Biochemist: How does a binder cover a surface that mixes charged side chains with exposed greasy ones? That is the problem posed by this site on an archaeal YHS domain-containing protein.

The target sequence is: MGRIAKGQRCSVIGCDAPAVRSLPASKVLDAGLRVEKGRRAYLCREHYKEFKRRTKKERRIERWKFMAWI

The starting minibinder, 91 residues long, is: SPLEMKIDDDMTAKEFRKQMESVMRAKLKMKGYSDKMIKEIFEEGEKILDRAERAVEAMGDDVDGDEIMDVFMKALPEFKKIIRKVKAKNS

The two are predicted to dock like this:
């Protein structure tokens, strides 16, 4: 069941697959995915995998910065 | 490893905080802080970390570990002021 309301659709323009994840729209837009207007973006499994792939380096860098900070 | 964290998509704020505090304590010990100083730091900083945890919880159930990290990262400058205060007090 997860954190997404049943029936929620993917926010990527042109996609109508069921959403499996909710994220800040700004992060999704920064990754280059075109999403509908809103504070949060809802991603299907395919687009969430794409988001994770596109952001892998940035996420690794930010986690490394955090580990150095603490 | 006491200096590692597992940040994943399904972790809670409480789980994140627990791992973060464990790493922070280990690093303070490596820097020569006494057990007494470390206890004082976390006692004085508890409200700062409580505030960050509540802020994550207010974001809802769909927050991932990287979003949780971002919230706690914003609290670190204030927490580090407490570390410096406790160190100066015990010099």
């Amino acid at each position: 069941m997860g954190r997404i309301a049943k029936g929620q659709r993917c926010s990527v323009i042109g996609c109508d697959a069921p959403a499996v994840r909710s994220l800040p729209a700004s992060k999704v837009l920064d990754a280059g995915l075109r999403v509908e207007k809103g504070r949060r973006a809802y991603l299907c499994r395919e687009h969430y995998k794409e988001f994770k792939r596109r952001t892998k380096k940035e996420r690794r860098i930010e986690r490394w910065k955090f580990m150095a900070w603490i | 490893s006491p200096l590692e964290m597992k940040i994943d998509d399904d972790m809670t704020a409480k789980e994140f905080r627990k791992q973060m505090e464990s790493v922070m304590r280990a690093k303070l010990k490596m820097k020569g802080y006494s057990d007494k100083m470390i206890k004082e730091i976390f006692e004085e900083g508890e409200k700062i970390l409580d505030r960050a945890e509540r802020a994550v919880e207010a974001m809802g159930d769909d927050v991932d570990g990287d979003e949780i990290m971002d919230v706690f990262m914003k609290a670190l400058p204030e927490f580090k002021k407490i570390i410096r205060k406790v160190k100066a007090k015990n010099s």

Structural biologist: All structures and binding effects here are computed rather than measured. Each candidate is made from the running best and compared with it.

Biochemist: In the model, does Asp62→Asn in the binder tighten or loosen the complex?

Structural biologist: It tightens the modelled complex and is carried forward. This loop residue gives up a salt bridge to target Arg40, gains contact with target Ile4 and Arg21, and now hydrogen-bonds to target Ser22 backbone to backbone. The neutral amide may let the loop settle better against that strand.

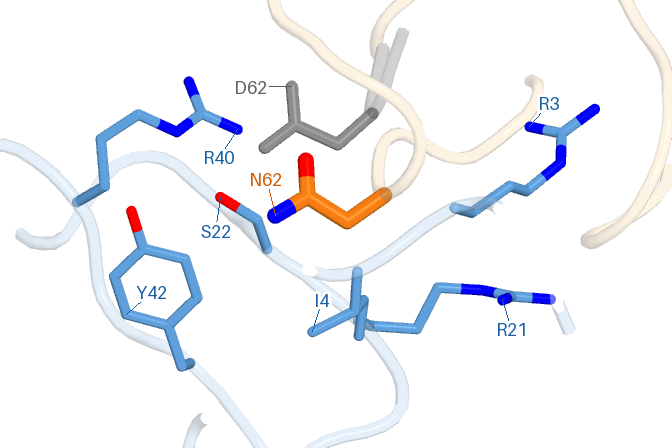
Asp62→Asn, with the old side chain gray, the new one orange, and target residues including Ile4, Ser22 and Arg40 blue. Only one of the repeated predictions is pictured each time, with dashes for its possible hydrogen bonds; some don't hold up in repeat predictions, and the text doesn't count them.

Biochemist: Would Glu67→Ser strengthen the binder's grip?

Structural biologist: No, predicted binding stays roughly where it was, so glutamate remains. In helix 3, it rests on target Pro24 and pairs with target Arg40, whereas serine only grazes target Leu23. Those glutamate contacts seem dispensable.

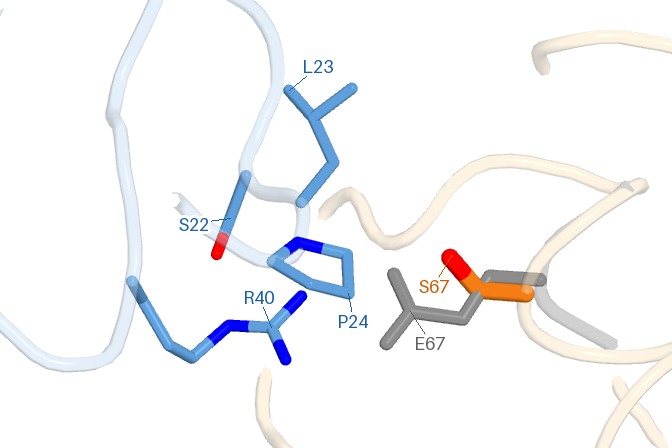
Glu67→Ser beside target Leu23, Pro24 and Arg40.

Biochemist: Rate Met73→Lys as positive, negative or null for affinity.

Structural biologist: Positive, the prediction says, and it joins the running best. Methionine in helix 3 lies against target Phe66. Lysine keeps that contact, reaches target Trp69 and forms a salt bridge with target Glu62, though binder Met20 leaves target Ile70. A greasy stem with a charged tip plausibly suits aromatic rings bordered by an acid.

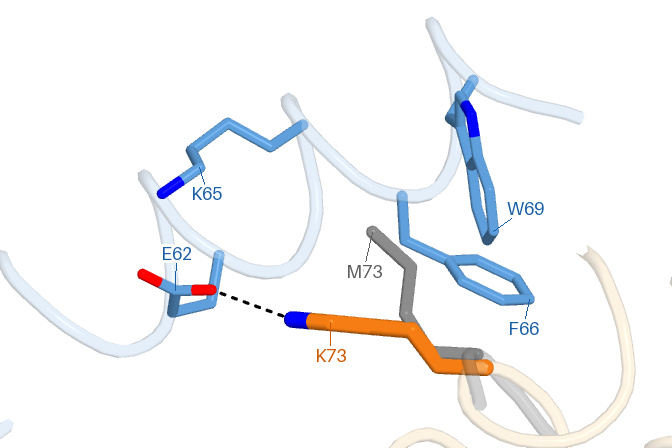
Met73→Lys beside target Glu62, Phe66 and Trp69.

Biochemist: Does Ile82→Val push affinity up or down?

Structural biologist: Neither direction, as modelled, so isoleucine stays. Neither residue at this helix 3 position keeps contact with the target. A salt bridge appears between binder Asp66 and target Arg59, without evident benefit.

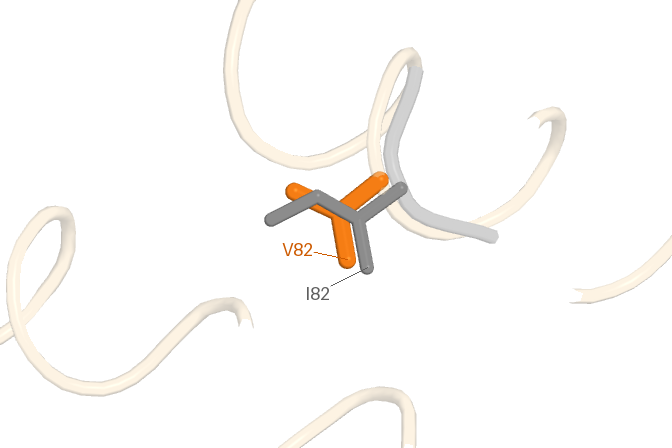
Ile82→Val, with no target residue near enough to draw.

Biochemist: Does Met69→Val tighten or loosen the complex?

Structural biologist: It loosens the modelled complex greatly. From helix 3, methionine spans target Glu62, Arg63 and Phe66, while valine reaches only Phe66. Contacts also shift elsewhere, with binder Asp9 losing its backbone hydrogen bond to target Arg21. Valine is probably too short, and its branching is less comfortable in a helix.

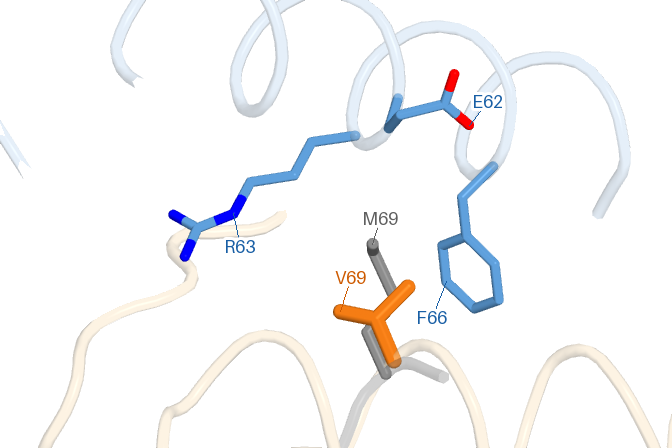
Met69→Val beside target Glu62, Arg63 and Phe66.

Biochemist: Would Ala55→Glu give a firmer hold?

Structural biologist: No, computed binding is about the same, and alanine stays. This helix 2 position has no lasting target contact either way, so the added charge apparently finds no partner there.

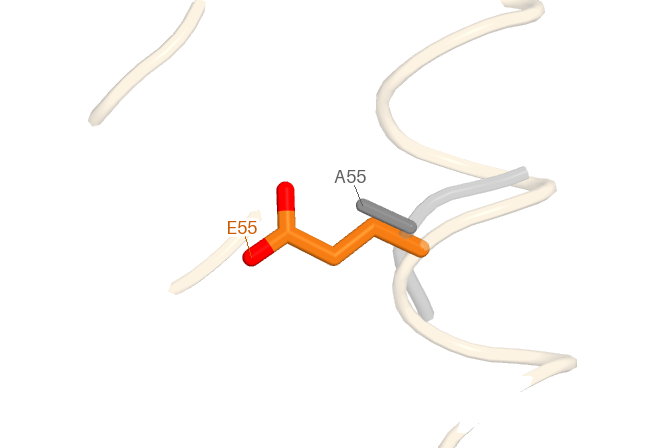
Ala55→Glu, with no target residue close enough to show.

Biochemist: How would you rate Phe16→Tyr for affinity?

Structural biologist: Strongly negative, by prediction. Both rings sit against target Phe66 from helix 1, but with tyrosine, binder Ile7 and Asp9 lose their backbone hydrogen bonds to target Arg63 and Arg21, respectively. Accommodating the hydroxyl may displace that binder loop.

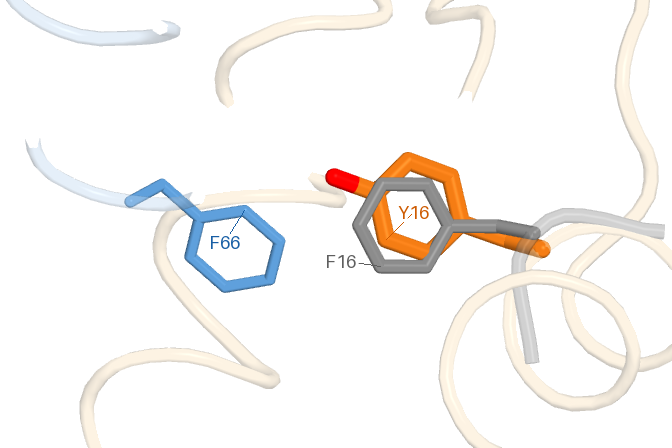
Phe16→Tyr beside target Phe66.

Biochemist: Which way does Glu4→Phe move affinity?

Structural biologist: Neither way in the model, so it is not kept. Both side chains merely brush target Met67 from a loop. Extra hydrophobic surface presumably earns little unless it becomes buried.

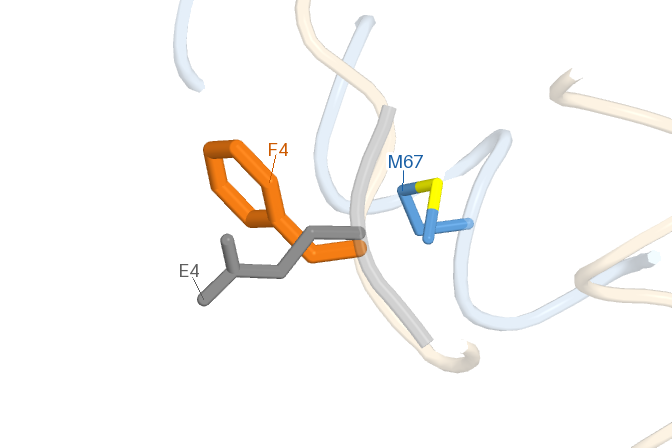
Glu4→Phe beside target Met67.

Biochemist: Is the complex tighter or looser with Lys27→Val in the binder?

Structural biologist: Much looser, as computed. This helix 1 lysine lies along target Ile70 and hydrogen-bonds to the backbone of target Met67. Valine loses the bond and scarcely reaches Ile70, suggesting that the position needs length and a donor at the tip.

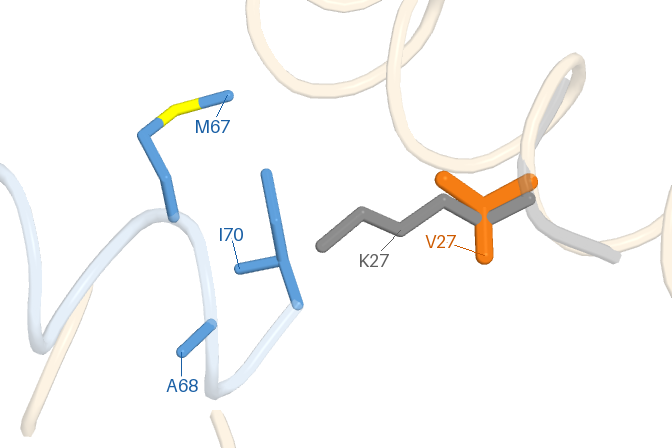
Binder Lys27→Val beside target Met67, Ala68 and Ile70.

Biochemist: Would Asp66→Tyr strengthen the grip?

Structural biologist: No, it weakens the predicted grip. Aspartate in helix 3 touches target Arg59 and forms a salt bridge with target Arg63. Tyrosine leans on both arginines but lacks the charge, a likely cause. The backbone hydrogen bond to Arg63 also passes from binder Ile7 to binder Met5.

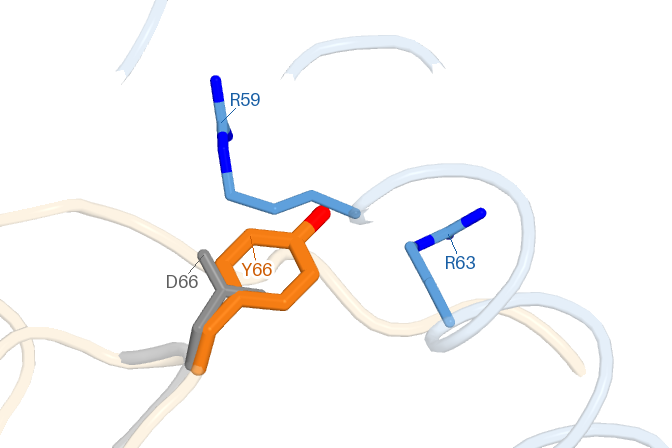
Asp66→Tyr beside target Arg59 and Arg63.

Biochemist: Is Asp66→Gln positive, negative or null?

Structural biologist: Negative for predicted affinity. Glutamine still touches target Arg59, but the salt bridge to target Arg63 is gone. Two quite different neutral replacements both fall short, which points to the negative charge as what matters.

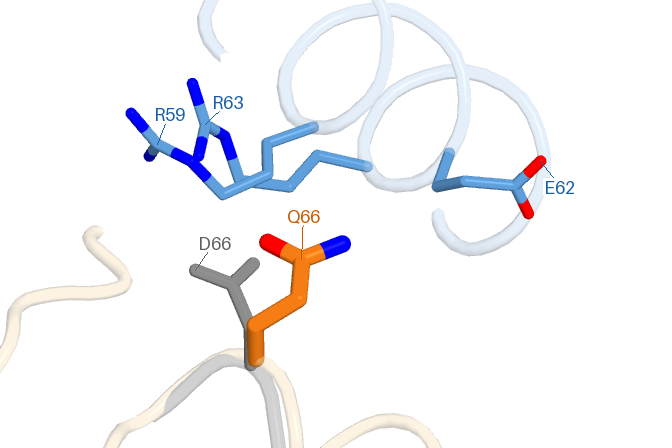
Asp66→Gln beside target Arg59, Glu62 and Arg63.

Biochemist: Does Asp10→Gln send affinity up or down?

Structural biologist: Down, in the model. The loop aspartate forms a salt bridge with target Arg21, which glutamine hardly contacts. Binder Asp9 also lets go of target Tyr48, and binder Asn62 loses its bond to target Ser22. New salt bridges elsewhere don't compensate, so Asp10 may help position both loops.

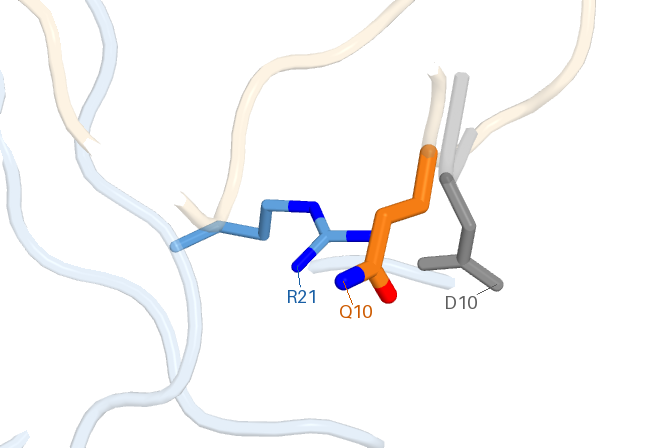
Asp10→Gln beside target Arg21.

Biochemist: Does Pro77→Ile tighten or loosen things?

Structural biologist: Neither; modelled binding is essentially unchanged, and proline stays. Both residues rest on target Trp69 from helix 3, so isoleucine seems to offer nothing extra.

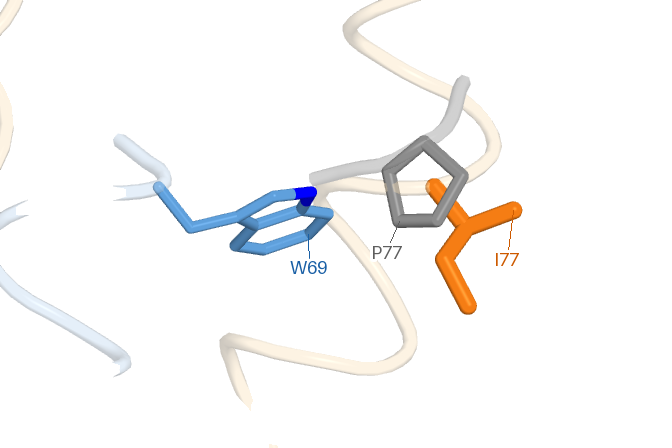
Pro77→Ile beside target Trp69.

Biochemist: Would Met69→Tyr improve the hold?

Structural biologist: No, the predicted hold is far weaker. The variant cannot be placed reliably on the target, so its contacts are unknown. A rigid ring may not fit where flexible methionine lies among target Glu62, Arg63 and Phe66.

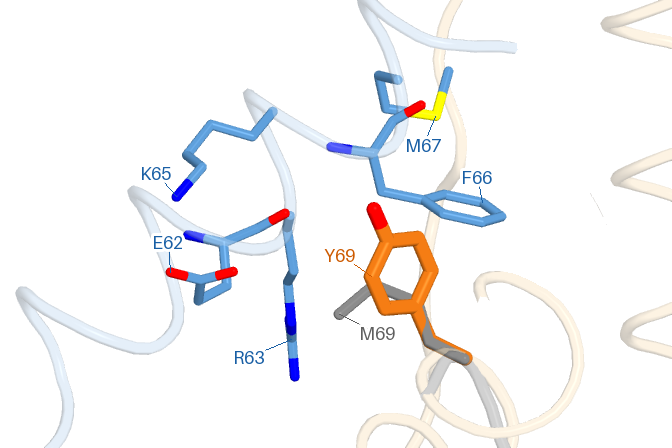
Met69→Tyr laid onto the earlier design's pose, beside target Glu62, Arg63 and Phe66.

Biochemist: What is your rating for Phe16→Leu?

Structural biologist: Strongly negative for computed affinity. Leucine still meets target Phe66, while binder Asp64 loses a hydrogen bond to target Tyr48 and binder Met20 regains target Ile70. These shifts hardly explain so large a drop. Taken with tyrosine, the result suggests a need for phenylalanine's particular shape.

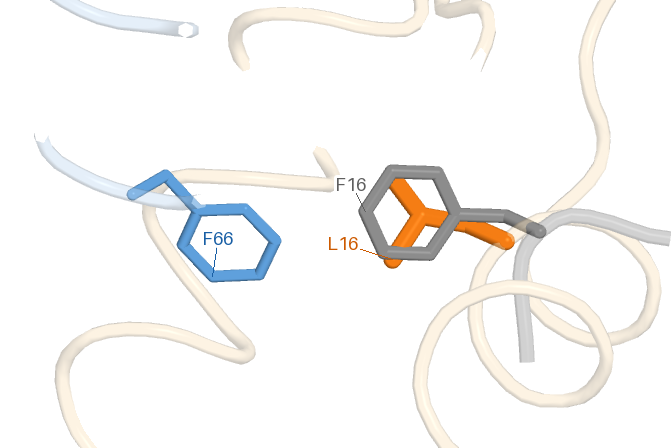
Phe16→Leu beside target Phe66.

Biochemist: Does Lys73→Ile raise or lower affinity?

Structural biologist: It lowers predicted affinity sharply. Isoleucine retains target Phe66 but loses target Trp69 and the salt bridge to target Glu62. A new pairing of binder Asp66 with target Arg59 doesn't rescue it. As with methionine here, hydrophobicity alone seems a poorer match.

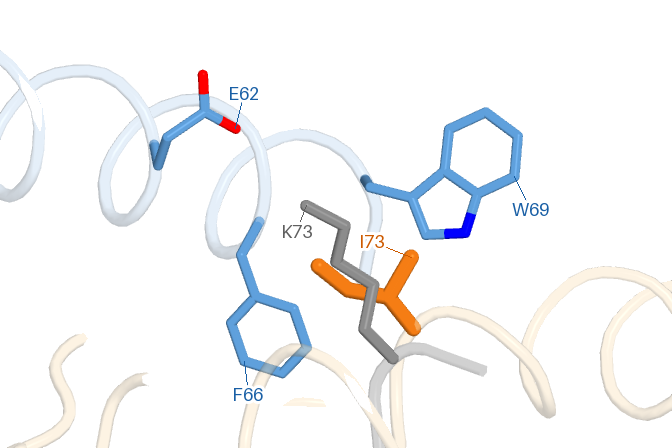
Lys73→Ile beside target Glu62, Phe66 and Trp69.

Biochemist: Does Asn62→Asp make the complex tighter or looser?

Structural biologist: Looser, as modelled, so asparagine stays. Aspartate hydrogen-bonds to the backbone of target Arg3 and Ile4 but gives up the backbone pairing with target Ser22. That agrees with the earlier comparison and suggests the strand pairing is worth more.

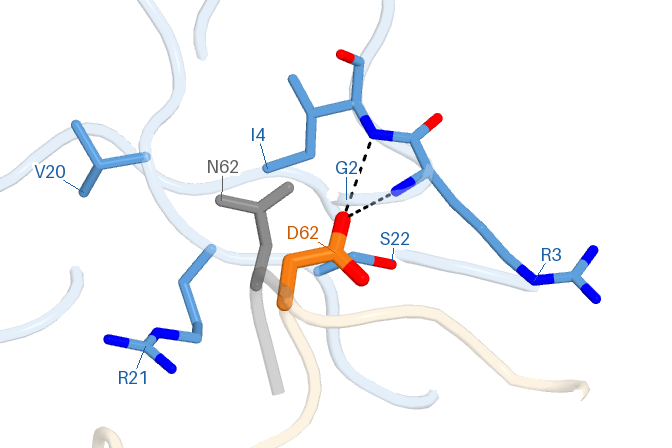
Asn62→Asp beside target Arg3, Ile4 and Ser22.

Biochemist: Which design comes out best overall?

Structural biologist: The one carrying Asp62→Asn + Met73→Lys. It is predicted to bind far better than the start, with a confidently modelled interface.

Its sequence is: SPLEMKIDDDMTAKEFRKQMESVMRAKLKMKGYSDKMIKEIFEEGEKILDRAERAVEAMGDNVDGDEIMDVFKKALPEFKKIIRKVKAKNS

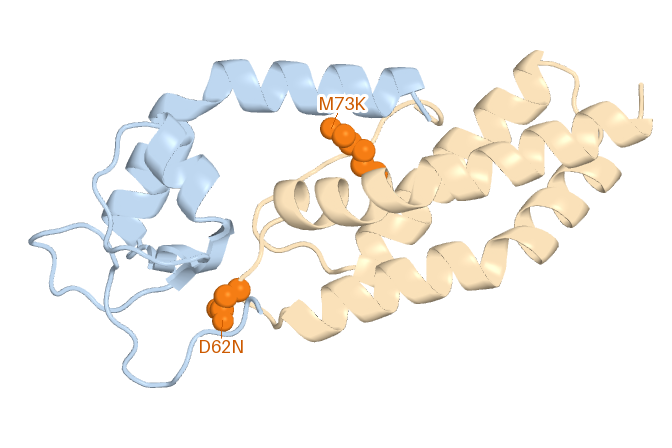
The whole final complex, with the target pale blue, the binder pale orange and the side chains that differ from the start as orange spheres.

Biochemist: So what does this target want from a binder?

Structural biologist: The predictions favor closely fitted nonpolar side chains around target Phe66, especially phenylalanine at binder position 16 and flexible methionine at 69. Beside them, they favor lysines at binder positions 27 and 73, whose stems cover hydrophobic surface while their tips reach the target's Met67 backbone and Glu62, respectively. They also favor aspartates at binder positions 10 and 66, facing target Arg21 and Arg63, and neutral asparagine at binder position 62, pairing through its backbone with target Ser22.

They argue against shrinking or enlarging the fitted residues, neutralizing those two aspartates, or swapping the lysines for branched hydrophobic residues. The changes tried at binder positions 4, 55, 67, 77 and 82 make little predicted difference.